Mutating a minibinder against an RCK C-terminal domain

The target was an RCK C-terminal domain-containing protein from a Synergistaceae bacterium.

Target sequence: MILRYARYPTGSGVLSIIEKIDAEMLEVAIPERSPAVGRTIMSLGLPKGILVALIVRRGEVFVPVGATVLQAGDKVIVFATSDLMPEAVEYLGVN

Starting binder: SIKEILRIITKQLSKAAKKSSPEARKALKKIKKLLKKVEKGDDDAYEDLFKAISKLFYILYNS

A model of the two together, with the target as the first chain:
């Protein structure tokens, strides 16, 4: 049912679930105190199966590249397998 | 919806891959083909679509 989703931190929201491949899309707001703030996507060392697919910033939507620096207040769309999503949230410092 | 989000991702990937490697452009072409299959209800294409999207993102993350 929903026990898997009860583990997501406050401020995140599940956008979509792709059951065929056990994958999820999650919207996450980057908090001001996140250790990810000021780091490039490349430096996060995201493991395979975890994608920061979109960043929404100041009304713009774009895909990040390795040099893209995360900022407080960014909303990011995470695309990951369900088993890796809790780890993805930790990489982004969202609790 | 999932299909709408995938369309947005693909549109933005097209912009980001503009000056990218032949591998990135090939991955983008495959993403577009697989997205059309998913939009037509071919749910078996989701696995290949995720793999193709992942490949292109990893190219972009390392550029």
């Amino acid at each position: 049912m929903i026990l898997r989703y009860a583990r997501y931190p406050t401020g995140s929201g599940v956008l979509s679930i792709i059951e065929k491949i056990d994958a999820e899309m999650l919207e996450v707001a980057i908090p001001e105190r996140s250790p990810a703030v000021g780091r490039t996507i490349m430096s996060l060392g995201l493991p395979k199966g975890i994608l920061v697919a979109l960043i929404v910033r100041r009304g713009e939507v774009f895909v990040p590249v390795g040099a893209t620096v995360l900022q407080a207040g960014d909303k990011v769309i995470v695309f990951a397998t369900s088993d890796l999503m809790p780890e993805a949230v930790e990489y982004l410092g969202v609790n | 919806s999932i299909k709408e989000i995938l369309r947005i991702i693909t549109k933005q990937l097209s912009k980001a891959a503009k000056k990218s490697s032949p591998e990135a452009r090939k991955a983008l072409k495959k993403i577009k083909k697989l997205l059309k299959k998913v939009e037509k209800g071919d749910d078996d294409a989701y696995e290949d679509l995720f793999k193709a999207i992942s490949k292109l993102f990893y190219i972009l993350y390392n550029s």

All structures were generated by a model, and all effects on binding were predicted from them rather than measured.

Step 1. I9V/Y46W/E47R changed binder I9, which lay against target A53 and L54, and binder Y46 and E47, which met target I18 and I21 respectively. The mutations weakened predicted binding and were dropped. W46 added target K20, and R47 hydrogen-bonded to that lysine's backbone, but V9 lost target A53. The shorter valine may have cost more than the new contacts returned.

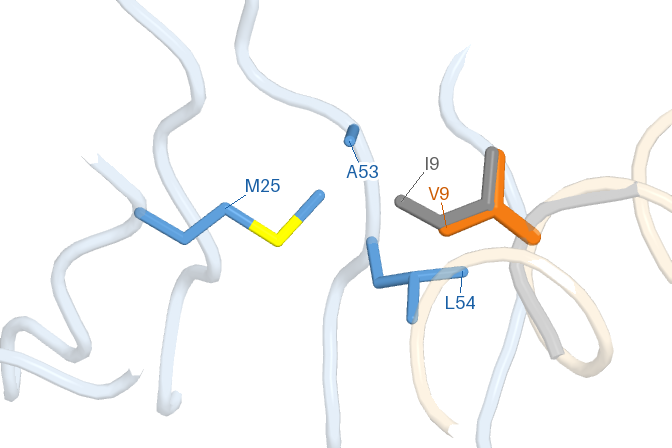
I9V beside target M25, A53 and L54, with the old side chain gray, the new one orange and target residues blue. These views use one predicted model apiece and draw its polar contacts as dashes; a bond that most other predictions lack is treated as absent in the text.

Step 2. F50D/F57P/L60V altered binder helix 3, where F50 touched target I21, F79 and T81, F57 touched target L51, A53 and V63, and L60 met target V65. Binding was expected to weaken greatly, and no reliable pose emerged. A charge among nonpolar groups and a helix-breaking proline were both plausible causes.

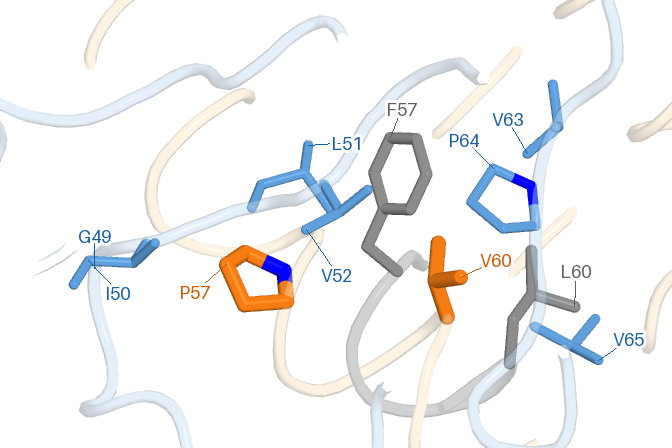
F57P/L60V near target L51, V63 and V65.

Step 3. L6I/Y58F/L60V replaced binder L6, on target M25, Y58, hydrogen-bonded to the backbone of target P47 and K48, and L60, on target V65. Predicted affinity was much reduced. The binder could not be placed with confidence, but the missing hydroxyl, or two beta-branched residues in helices, could have contributed.

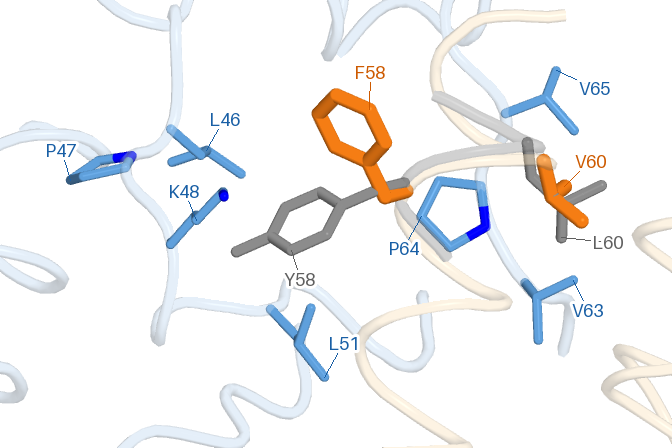
Y58F/L60V laid onto the earlier pose, near target P47, K48 and V65.

Step 4. I9K/L13F/Y61M changed the binder's contacts with target A53 and L54 (from I9), V63 (from L13), and I41, L46 and the V52 backbone (from Y61). Interaction was predicted to be strongly disfavoured. The pose was uncertain; lysine probably suited the nonpolar patch poorly, since burying a charge is costly.

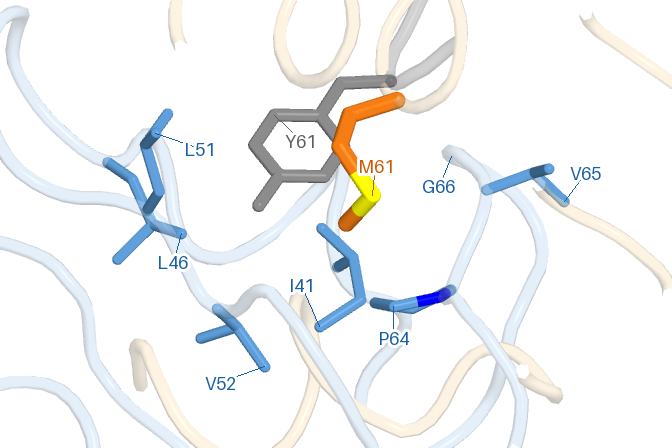
Y61M laid onto the earlier pose, near target I41, L46 and V52.

Step 5. I2V/L6W/D44S replaced binder I2, which covered target S16, I18 and M25, L6, also on target M25, and D44, salt-bridged to target K20. Modelled binding fell steeply, leaving no dependable pose. Serine could not form the salt bridge, and the size changes may have upset packing around the methionine.

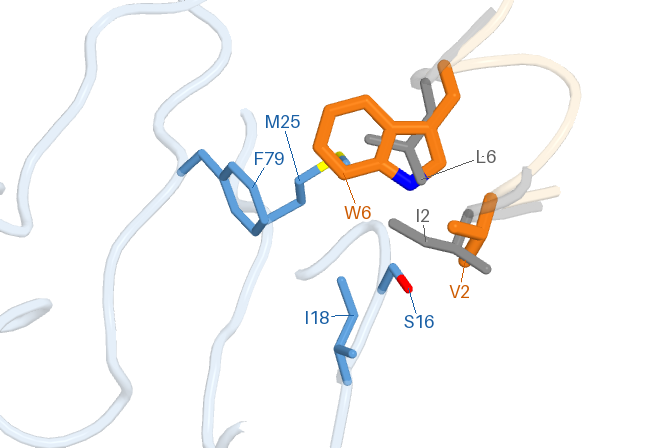
I2V/L6W beside target S16, I18 and M25.

Step 6. I2Y/F50N/F57V enlarged binder I2, on target I18 and M25, and removed the rings resting on target F79 and L51. This greatly weakened predicted binding. No arrangement was convincing, perhaps because a small amide and a valine could not cover the hydrophobic surface that two phenylalanines had.

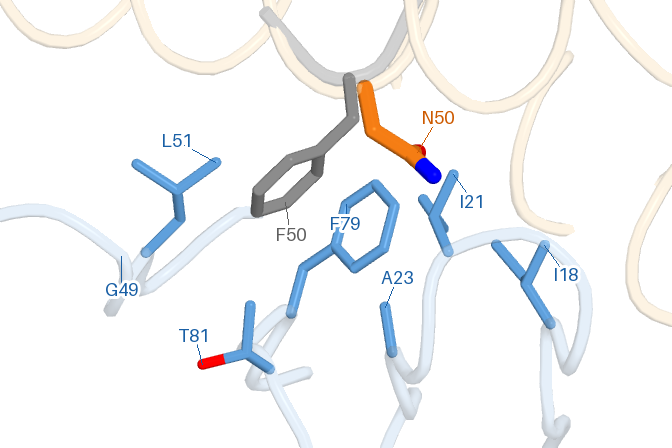
F50N laid onto the earlier pose, near target I21, F79 and T81.

Step 7. I2L/I9L/F50Q reshaped the binder isoleucines on target M25 and L54 and put an amide in place of the ring on target F79. Binding was expected to weaken sharply, and the pose was unresolved. Polarity at position 50 was a likely cause, though the leucines were not tested separately.

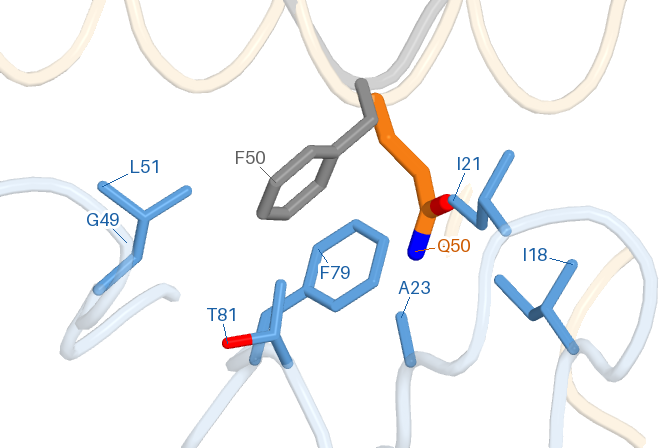
F50Q laid onto the earlier pose, near target I21, F79 and T81.

Step 8. I2L/E47Y/L60M changed binder I2, on target S16, I18 and M25, E47, on target I21, and L60, on target V65 and G66. Computed affinity was greatly reduced. All three new residues kept those partners, while binder Y61 lost target L46. The contacts did not explain so large a drop.

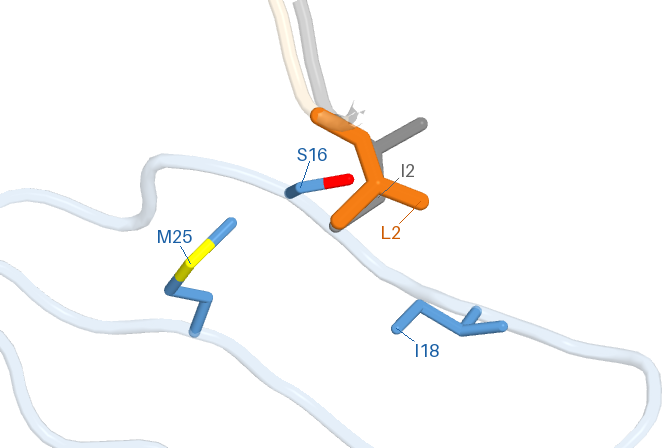
I2L beside target S16, I18 and M25.

Step 9. Q12L/D43E/Y58F altered binder Q12, which spanned target L54, V61, F62 and V63, D43, which grazed target K20, and Y58, bonded to the target backbone. The modelled interaction was heavily disfavoured. L12 retained only target V61 and V63, E43 stayed marginal, and F58 had no lasting contact. Packing on target M25, A53 and L46 also suffered, suggesting that the replaced polar groups had helped seat the binder.

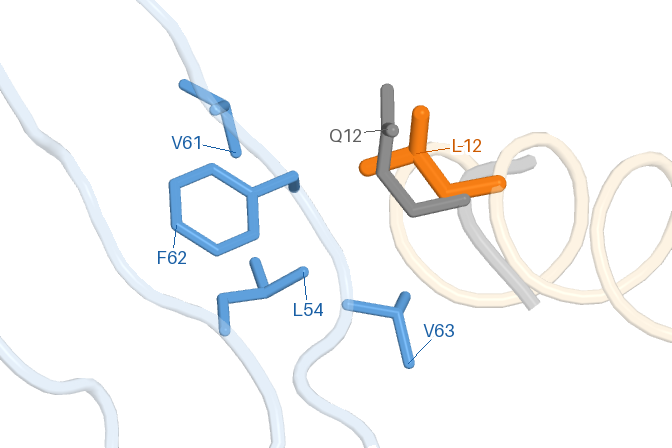
Q12L beside target L54, V61, F62 and V63.

Step 10. I2V/I9E/N62A changed binder I2, on target S16, I18 and M25, I9, on target A53 and L54, and N62, which only brushed target M42. Predicted binding fell a long way, with no trustworthy pose. As with lysine in step 4, a charge at position 9 probably clashed with its nonpolar surroundings.

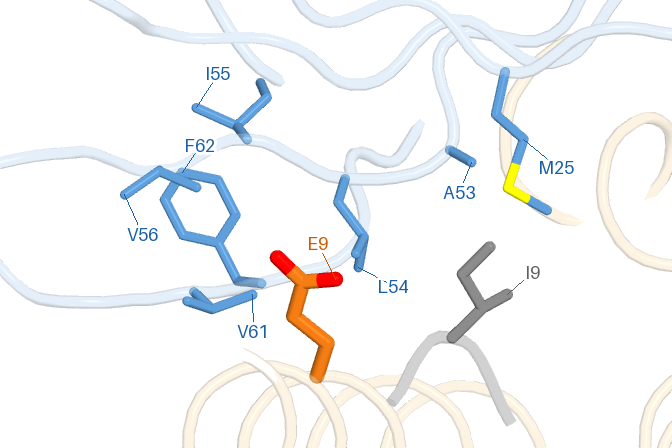
I9E laid onto the earlier pose, near target A53 and L54.

Step 11. D43E/I53A/F57K replaced binder D43 and I53, lightly engaged with target K20 and with target L51 and F79 respectively, and F57, on target L51, A53 and V63. The mutations severely weakened predicted binding. The complex was poorly defined, plausibly because lysine brought a charge to the hydrophobic centre of the site.

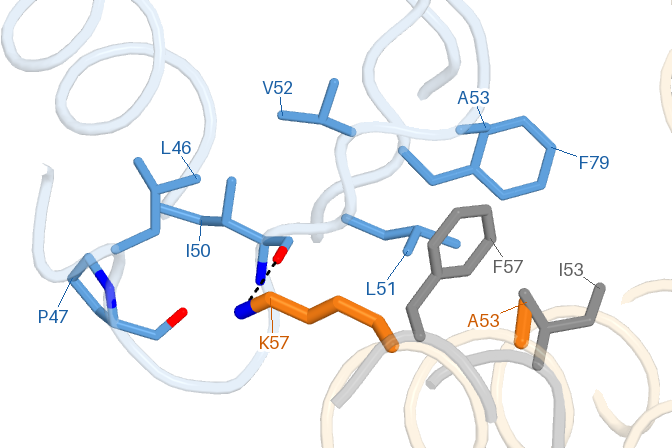
F57K/I53A near target L51, A53 and F79.

Step 12. I5T/L6A/L13F altered binder helix 1, where I5 met target L15 and M25, L6 shared that methionine, and L13 met target V63. Binding was expected to weaken greatly. No clear pose remained; shrinking two neighbouring side chains may have left target M25 poorly covered.

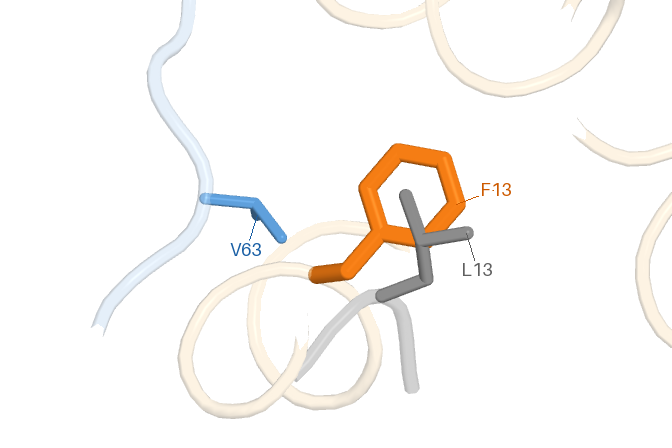
L13F laid onto the earlier pose, near target V63.

Step 13. T10V/Q12E/F57Y was made, like all before it, on the starting binder. T10 had no stable partner, Q12 lay on target L54 and V61 to V63, and F57 on target L51, A53 and V63. Predicted affinity improved, and this became the best design so far. V10 still lacked a steady contact, and E12 touched target L54, V61 and V63. Y57 preserved the ring's packing and added a hydrogen bond to the backbone of target A53. That bond was a plausible source of the gain, although the three mutations were not separated.

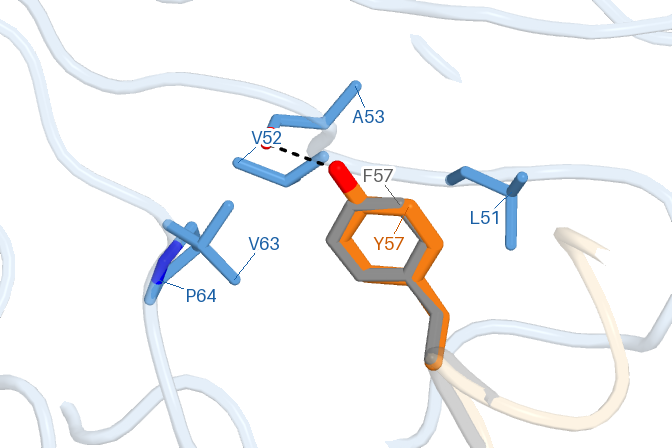
F57Y beside target L51, A53 and V63.

Step 14. E12R/L13S/E47K, built on that design, changed binder E12, on target L54, V61 and V63, L13, on target V63, and E47, on target I21. Interaction was predicted to be strongly disfavoured. S13 and K47 kept their partners, but R12 traded its packing for a hydrogen bond to the target V61 backbone. Despite gains elsewhere, binder I2, I5 and L6 each lost a contact, suggesting that helix 1 had shifted.

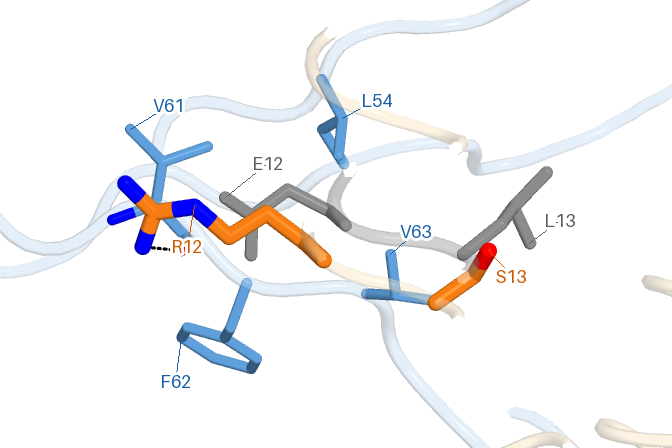
E12R/L13S beside target L54, V61 and V63.

Step 15. Y46W/I53L/Y61N replaced binder Y46, on target I18, I53, which skimmed target L51 and F79, and Y61, on target I41, L46 and the V52 backbone. Modelled binding rose, and these mutations joined those of step 13 in the best design so far. W46 spread over target I18, K20 and I21, L53 settled against target F79, and binder F50 gained target L51. N61 kept only target I41, and a few contacts elsewhere disappeared. Better hydrophobic coverage probably outweighed the losses, though Y46W had not been enough to rescue step 1.

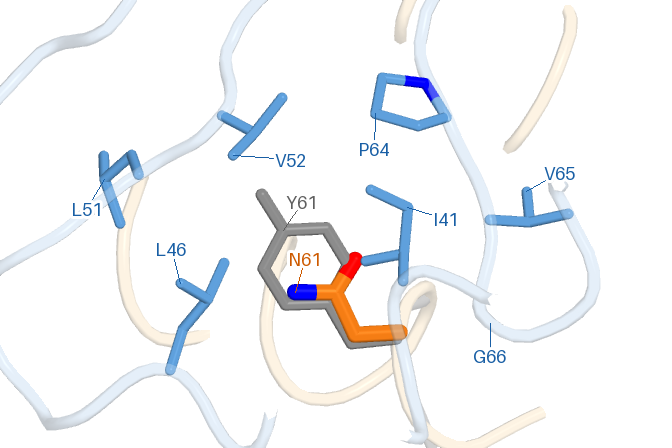
Y61N near target I41, L46 and V52.

Step 16. L6A/I9A/E47R trimmed binder L6, on target M25, and I9, on target A53 and L54, and reversed the charge of E47, now only just reaching target I21. This greatly weakened predicted binding, and no reliable pose was found. The alanines were probably too short to reach the target's strands.

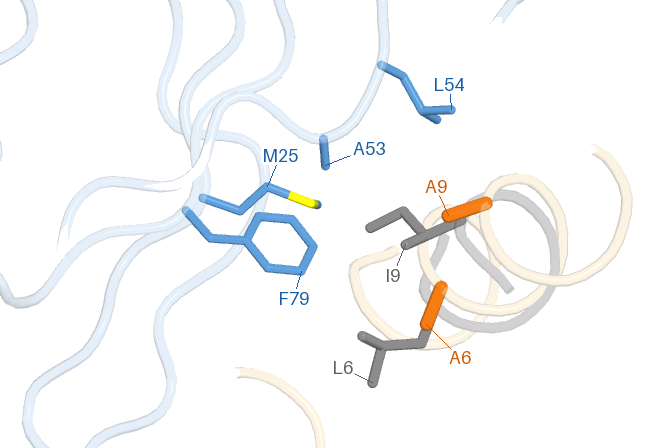
I9A/L6A near target M25, A53 and L54.

Step 17. I9F/E47M/N61Q changed binder I9, on target A53 and L54, E47, close to target I21, and N61, on target I41. Binding was expected to weaken sharply. F9 now met target L51, A53 and V63, M47 touched target I21, and Q61 moved to target V65, bonding to the backbone of target P64 and G66. Binder Y57 gained target V52, but binder E12 lost target V61 and F50 lost target G49 and L51. The bulky F9 may have displaced packing worth more than the additions.

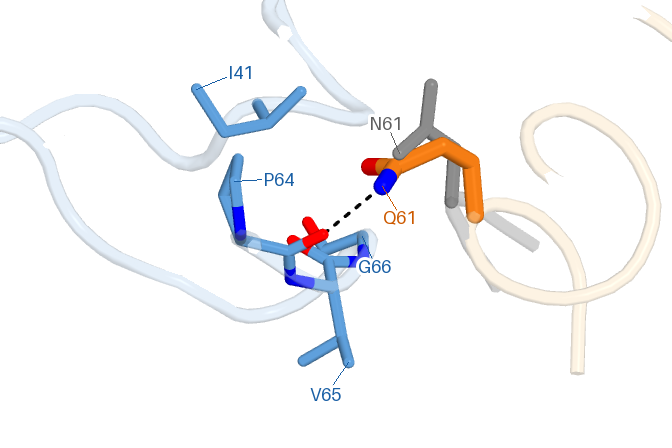
N61Q near target I41, P64, V65 and G66.

Step 18. A16V/L53Q/Y57F altered binder A16, at the fringe of target V65, L53, on target F79, and Y57, bonded to target A53. Computed affinity was much reduced. V16 remained peripheral, Q53 scarcely reached target F79, and F57 lost both the hydrogen bond and target V63. This supported a role for the tyrosine hydroxyl, though polarity at position 53 could have mattered as much.

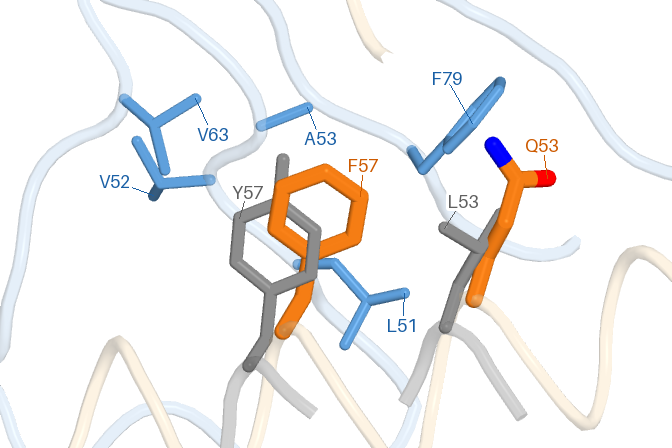
Y57F/L53Q near target A53, V63 and F79.

Step 19. L6I/W46F/Y57W replaced binder L6, on target M25, W46, on target I18, K20 and I21, and Y57, on target L51, A53 and V63. The modelled interaction was heavily disfavoured. I6 had no steady partner, and F46 touched only target V14. W57 still bonded to the target A53 backbone but exchanged target V63 for F79. The bond alone therefore seemed insufficient, and the larger ring may have shifted the binder.

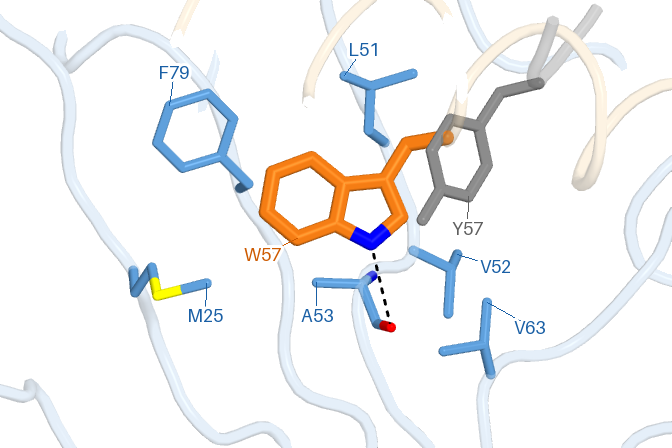
Y57W near target L51, A53, V63 and F79.

The best design overall came from step 15 and carried T10V/Q12E/Y46W/I53L/F57Y/Y61N. It had a confidently modelled interface and was predicted to bind better than the start.

Final binder: SIKEILRIIVKELSKAAKKSSPEARKALKKIKKLLKKVEKGDDDAWEDLFKALSKLYYILNNS

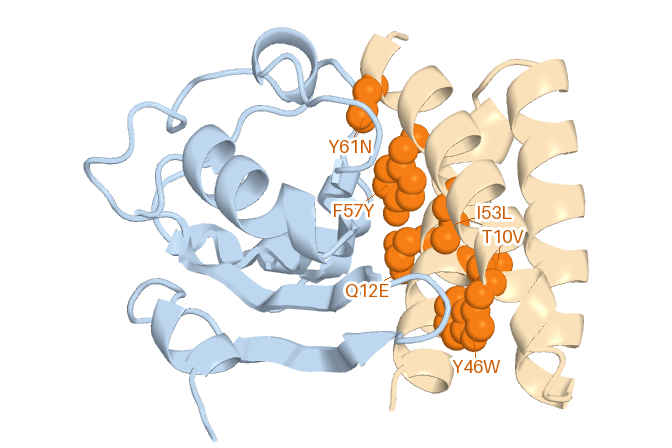
The final complex, with the target pale blue, the binder pale orange and the mutated side chains as orange spheres.

The predictions favoured two helices laying closely fitted hydrophobic side chains over the target's strands. On binder helix 1, that meant aliphatic I2, I5 and L6 around target M25, isoleucine at 9 on target A53 and L54, and L13 on target V63, with glutamate or glutamine at 12. On helix 3, it meant tryptophan at 46 over target I18, K20 and I21, phenylalanine at 50 and leucine at 53 against target F79, and tyrosine at 57 to combine packing with a hydrogen bond to target A53. At the edges, binder D44 formed a salt bridge with target K20, the L60 backbone bonded to target G66, and N61 touched target I41.

Because mutations always came in threes, each preference remained an inference. The predictions argued against charge at binder positions 9, 50 and 57, polar replacements at 50 and 53, removal of the hydroxyl at 57 or 58, and reshaping the aliphatic residues of helix 1, even where new contacts appeared.